The target is the sulfur carrier protein ThiS from Prevotellaceae.

Target sequence: MAQIIVNDEKQEVTLPLTLAELIKINKVFQPEMVTIQVNEDFVEREDYEKIQLKEGDRVDFLYFMGGGAC

Starting binder sequence: SPHARREALKRKIQKQIRKQARFSFEMMKKKGRLPDPNDPGEMERLVENLREDSRFFFEQAKIKFPEAGDPDLQEELFDFLLKTMRRMLKNA

The two are predicted to dock like this:
Amino acid sequence: MAQIIVNDEKQEVTLPLTLAELIKINKVFQPEMVTIQVNEDFVEREDYEKIQLKEGDRVDFLYFMGGGAC
Amino acid sequence: SPHARREALKRKIQKQIRKQARFSFEMMKKKGRLPDPNDPGEMERLVENLREDSRFFFEQAKIKFPEAGDPDLQEELFDFLLKTMRRMLKNA
Repeated sequence: MAQIIVNDEKQEVTLPLTLAELIKINKVFQPEMVTIQVNEDFVEREDYEKIQLKEGDRVDFLYFMGGGAC
Repeated sequence: SPHARREALKRKIQKQIRKQARFSFEMMKKKGRLPDPNDPGEMERLVENLREDSRFFFEQAKIKFPEAGDPDLQEELFDFLLKTMRRMLKNA
């Protein structure tokens, strides 16, 4: 078991694990409506299946996208 | 106790709301799109957008913490979001 940090909460996971798999595990509702950072870097949707998470990675699911831009 | 558990959950979610409100504020600022806090139309549009975003946020929170489905708690947390955003806009 490995430990990652998701929205400032510890989460135990089994590696190897992609960001796309984490999205499924956490049952992220409408993932196209969420902004995702891994270790403070924004991740594009095309890269969700390419990003391999590792022990201690920080993943932030950001739901408030800013009113002016949308 | 049930009250203590509710307050602990509220504080945990408030911490996330503060963090994400800051990200939202910084994004709007970076794009030059901060609403004018003295313009009621711009503020009304911000509130509408935050309410819509909050529905996704609370749907996700309910999966991990079923008590986050309580509509009274959600309204308290939404009021906290608005106060947090207004404070940042006033200080901008």

All structures and binding outcomes described here come from computation, not from experiment.

## Variant 1

The predicted effect of Gln20Tyr with Phe57Trp is, in short, much worse binding. In the parent sequence, Gln20 on helix 1 hydrogen-bonds to the backbone of target Phe61 and Tyr63, while Phe57 on helix 2 rests against target Tyr63 and Phe64. The variant cannot be placed reliably on the target. Either larger side chain may crowd this patch, and neither is kept.

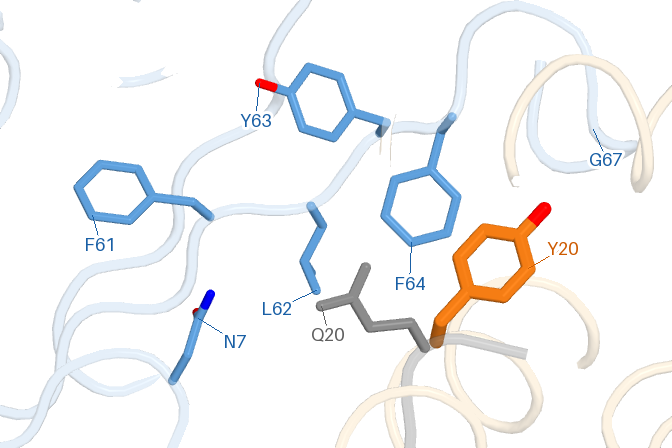
Gln20Tyr near target Phe61, Leu62, Tyr63 and Phe64, with the old side chain gray, the new one orange and target residues blue. Throughout, dashed lines are the polar contacts of just the one model drawn; only those that persist from model to model count as bonds in the text.

## Variant 2

Following Arg33Leu and Phe57Glu, the binder is predicted to bind much more weakly, and no dependable pose emerges. Loop residue Arg33 only grazes target Gly68 in the parent sequence. The likelier cause is Glu57, which would put a charge against the rings of target Tyr63 and Phe64. The pair is discarded.

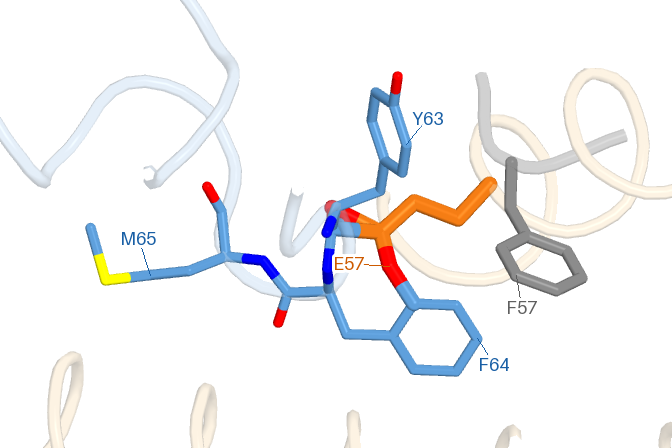
Phe57Glu beside target Tyr63, Phe64 and Met65.

## Variant 3

Lys31Glu with Phe57His gives a much worse predicted binder and is not retained. Position 31 on helix 1 makes no lasting target contact with either side chain, and His57 still lies against target Tyr63 and Phe64. The contacts do not explain the loss, although the smaller, more polar histidine may suit this aromatic patch less well.

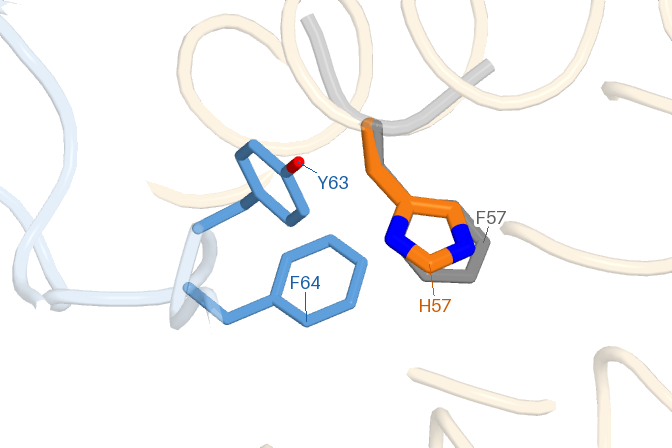
Phe57His beside target Tyr63 and Phe64.

## Variant 4

The model suggests that Gln60Val leaves affinity about where it was, so the parent sequence stands. Gln60 on helix 2 hydrogen-bonds to the backbone of target Asn26, Lys27 and Phe29, whereas valine lacks a polar group and only packs against target Tyr63. Binder Asn49 and Leu50 gain contacts with target Gly66, which may offset the loss.

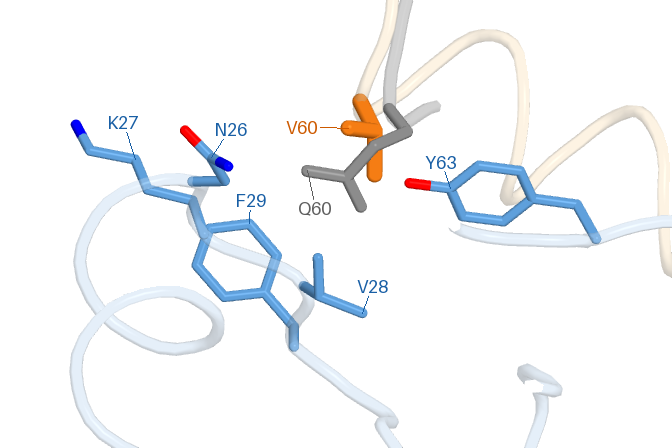
Gln60Val near target Asn26, Lys27, Val28, Phe29 and Tyr63.

## Variant 5

The Leu50Val and Phe57His variant, set against the parent sequence, is predicted to be a far weaker binder and is dropped. Position 50 on helix 2 contacts the target only faintly before and after. His57 loses Phe57's packing on target Phe64 and merely brushes Tyr63. Position 57 is the common factor in the poor results so far, though it has not been changed alone.

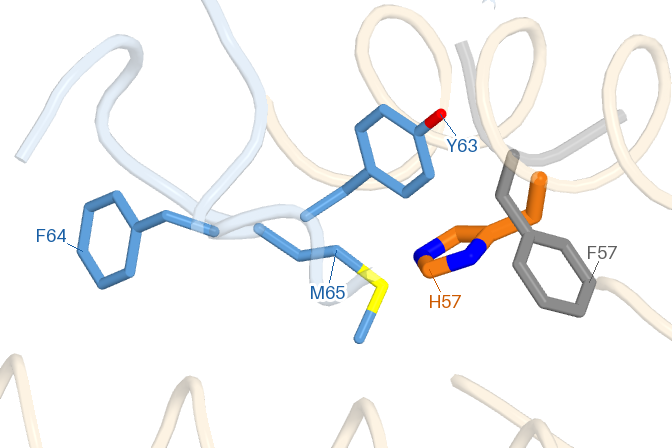
Phe57His near target Tyr63, Phe64 and Met65.

## Variant 6

For Met28Leu with Phe65His, the one-word prediction is better. Leu28 on helix 1 contacts target Gly66 more lightly than methionine does, but binder Asn49 and Asp53 gain hydrogen bonds to that glycine's backbone. In a binder loop, His65 packs against and hydrogen-bonds to target Glu9, where phenylalanine has no stable contact. A polar ring suits a carboxylate, but the credit cannot be assigned to one replacement. This variant becomes the parent sequence.

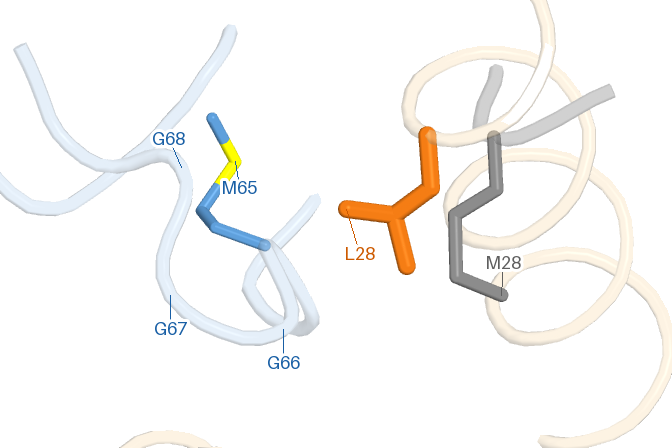
Met28Leu near target Met65, Gly66, Gly67 and Gly68.

## Variant 7

After Phe56Met and Glu67Gly, the binder is expected to bind more strongly. Met56 on helix 2 keeps phenylalanine's packing on target Gln30 and Tyr63 but loses target Met33. Binder position 67, in a loop, has no persistent target contact in either form. No new contact accounts for the gain; a flexible methionine or a freer, less acidic loop might contribute. Both replacements are carried forward.

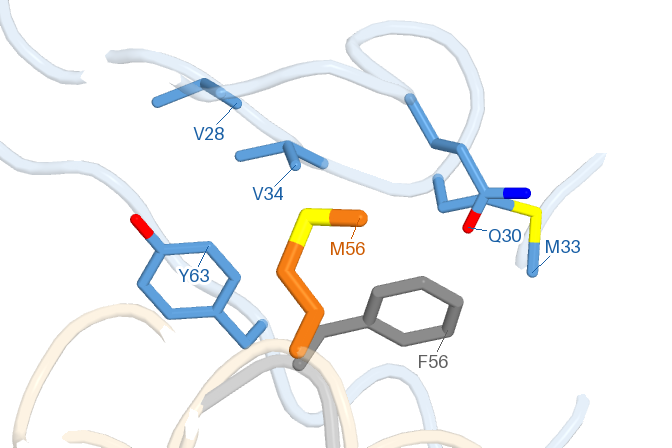
Phe56Met near target Val28, Gln30, Met33, Val34 and Tyr63.

## Variant 8

Arg33Lys with Ser54Gln yields a much worse binder in the prediction, and the parent sequence is unchanged. Lys33 gives up arginine's marginal contact with target Gly67 and Gly68. Gln54 on helix 2 packs on target Phe64 as serine does, but binder Leu50 loses that ring and binder Met27 loses target Met65. The longer glutamine may displace this stretch of the target.

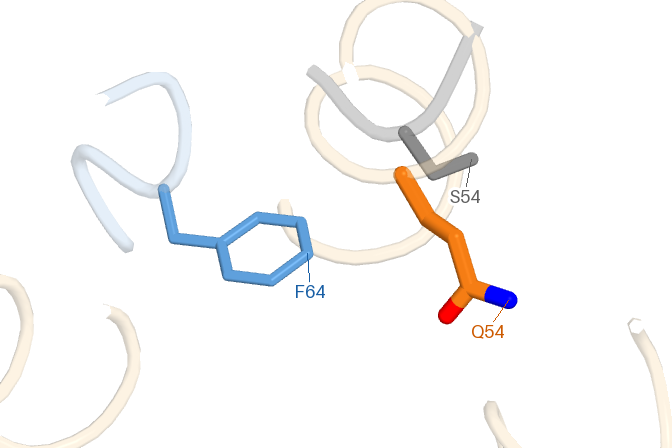
Ser54Gln beside target Phe64.

## Variant 9

According to the model, Leu46Phe leaves affinity far lower than before, and it is not adopted. Leu46 on helix 2 packs against target Gly66, a contact phenylalanine does not maintain. Binder Leu50 and Ser54 also lose their packing on target Phe64. The rigid ring probably fits poorly here and disturbs how the target's C-terminal tail lies on the binder.

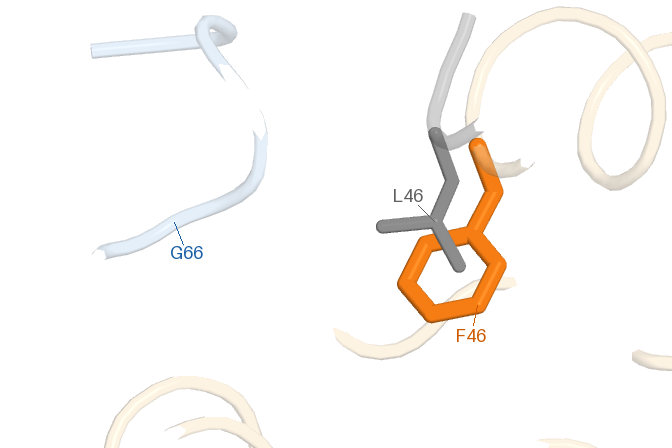
Leu46Phe near target Gly66.

## Variant 10

Compared with the parent sequence, the Arg33Lys variant is a roughly equivalent binder by prediction and is not kept. Lysine preserves the positive charge and, like arginine, only skims the end of the target's tail. Because this replacement is neutral alone, Ser54Gln is the probable source of the loss in variant 8.

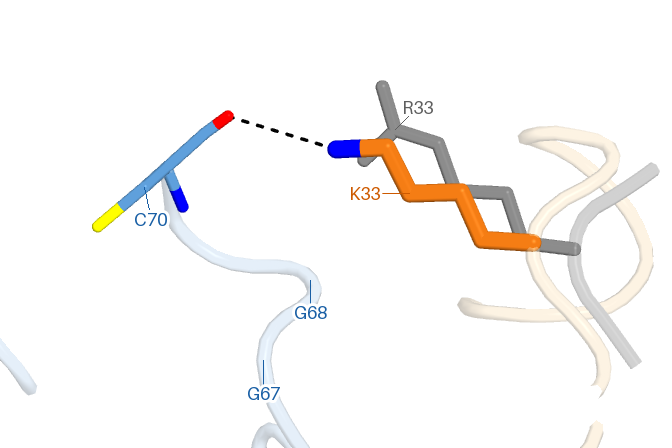
Arg33Lys near target Gly67, Gly68 and Cys70.

## Variant 11

In a word, Asp39Ser with Arg45Lys is predicted to be neutral. Neither position 39, in a loop, nor position 45, on helix 2, holds a target contact before or after, which is consistent with the result. The parent sequence remains in place.

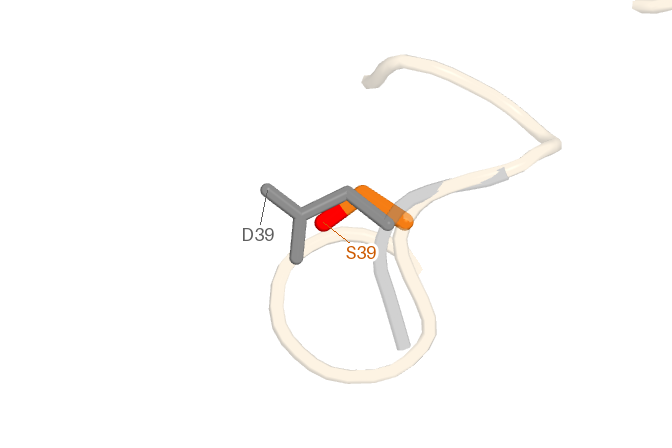
Asp39Ser, with no target residue close enough to be drawn.

## Variant 12

With Met27Tyr and Ser54Gln, predicted binding is much weaker, and the pair is set aside. Tyr27 on helix 1 still packs on target Met65, and Gln54 on target Phe64. However, binder Gln60 and Lys64 lose hydrogen bonds to the backbone of target Lys27 and Val6, respectively. The result again points to glutamine being too large at position 54, and leaves the effect of Tyr27 unresolved.

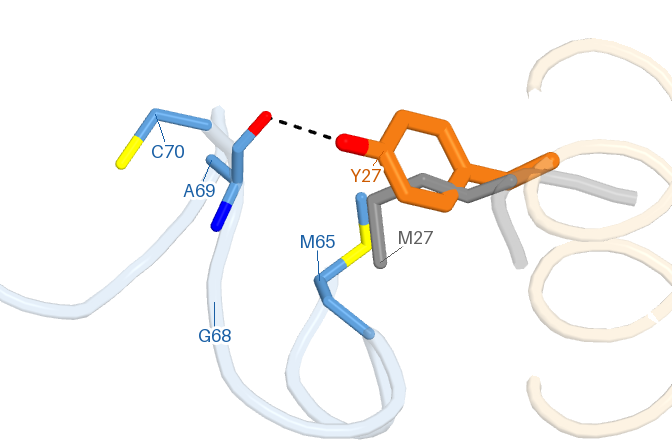
Met27Tyr near target Met65, Gly68, Ala69 and Cys70.

## Variant 13

Leu46Ile with Lys64Leu makes a far worse modelled binder and is not carried forward. Ile46, like Phe46, fails to keep leucine's contact with target Gly66, suggesting that shape matters here as well as hydrophobicity. On helix 2, Leu64 cannot reproduce lysine's hydrogen bond to the backbone of target Val6. Either loss could contribute.

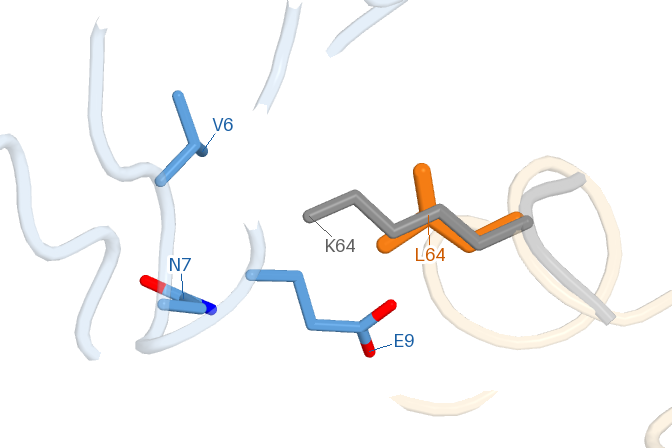
Lys64Leu near target Val6, Asn7 and Glu9.

## Variant 14

The model indicates that Gln16Asn with Phe57Glu leaves affinity much lower, with no reliable placement on the target. Gln16 on helix 1 hydrogen-bonds to target Asp8 and the backbone of Asn7, which a shorter amide may not reach. Glu57 again substitutes a charge for aromatic packing, as in variant 2, so the cost of Asn16 itself is unknown. Neither is retained.

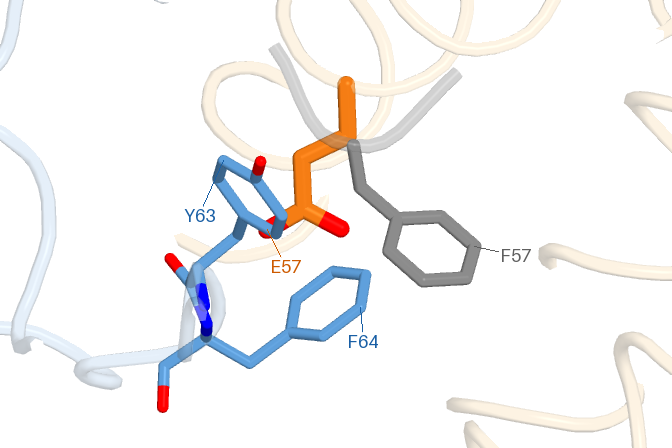
Phe57Glu beside target Tyr63 and Phe64, with the variant laid onto the pose of the parent sequence.

## Variant 15

Relative to the parent sequence, the Lys19Asn and Gln60Ser variant is computed to be a far weaker binder and is discarded. Lys19 on helix 1 forms salt bridges with target Asp8 and Asp60, which the short, neutral asparagine scarcely reaches. Ser60 trades glutamine's hydrogen bond to the backbone of target Lys27 for one to target Tyr63. Since position 60 tolerates valine in variant 4, the lost charge pairing is the more plausible cause.

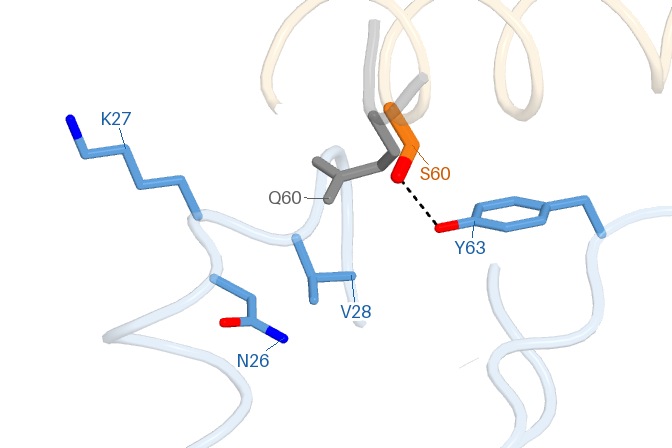
Gln60Ser near target Asn26, Lys27, Val28 and Tyr63.

## Variant 16

Summed up in a word, the prediction for Gln20Asn is better. The shorter amide keeps its packing on target Leu62 and its hydrogen bond to the backbone of Tyr63, but gives up target Phe61 and Phe64. The pose shifts: binder Lys12, Lys15 and Phe23 gain packing on target Glu9, Asp8 and Tyr63, respectively, while some contacts with target Phe64 and Met65 are lost. The smaller side chain may let helix 1 settle more favorably. This variant becomes the parent sequence.

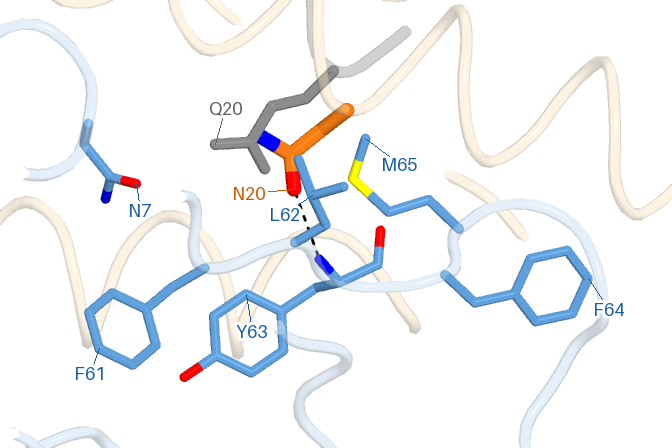
Gln20Asn near target Asn7, Phe61, Leu62, Tyr63, Phe64 and Met65.

## Variant 17

Following Phe23Pro, the binder is predicted to bind far more weakly and has no trustworthy pose. Phe23 on helix 1 packs against target Thr35, Phe42, Leu62, Tyr63 and Phe64. Proline removes the ring from this largely hydrophobic surface and probably distorts the helix as well, since it lacks a backbone amide hydrogen. The replacement is not kept.

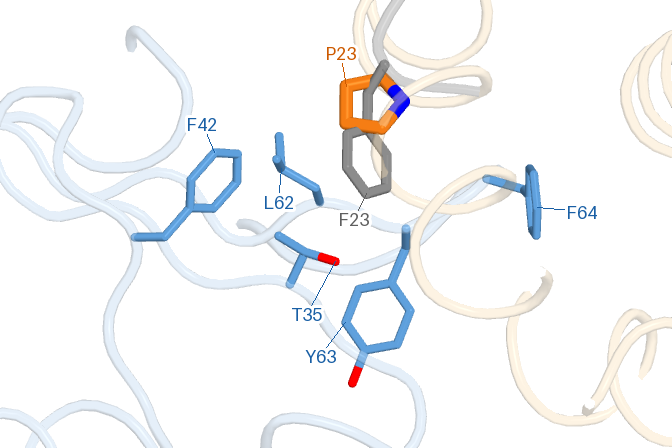
Phe23Pro near target Thr35, Phe42, Leu62, Tyr63 and Phe64.

## Resulting design

The best design is variant 16, which carries Gln20Asn, Met28Leu, Phe56Met, Phe65His and Glu67Gly. It is predicted to bind far better than the starting binder, and its interface is modelled with confidence.

Final binder sequence: SPHARREALKRKIQKQIRKNARFSFEMLKKKGRLPDPNDPGEMERLVENLREDSRMFFEQAKIKHPGAGDPDLQEELFDFLLKTMRRMLKNA

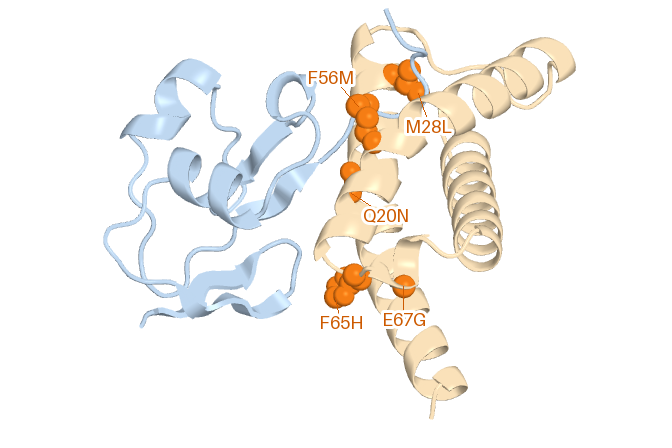
The final complex, with the target pale blue, the binder pale orange and side chains that differ from the start shown as orange spheres.

## What the predictions favor

The predictions favor a hydrophobic surface for target Leu62 through Met65, with binder Phe23 at its center and support from Met27, Leu28, Leu50, Met56 and Leu81. Compact polar side chains meet the backbone of the same segment and the glycines that follow: Asn20, which outperforms glutamine, along with Ser24, Asn49 and Asp53.

The target's acidic residues call for positive charges and hydrogen-bond donors. Binder Lys19 pairs with target Asp8 and Asp60, Lys12 and His65 engage target Glu9, and Gln16 bonds to target Asn7 and Asp8. Binder positions 33, 39, 45 and 60 tolerate at least some substitution.

The clearest replacements to avoid, each tested alone, are proline at binder position 23 and phenylalanine at 46. Paired replacements also argue against enlarging Ser54 or removing the charge of Lys19. Phe57 is best preserved too: although it is not among the final design's steady contacts and is never replaced alone, every variant lacking it is predicted to bind far more weakly.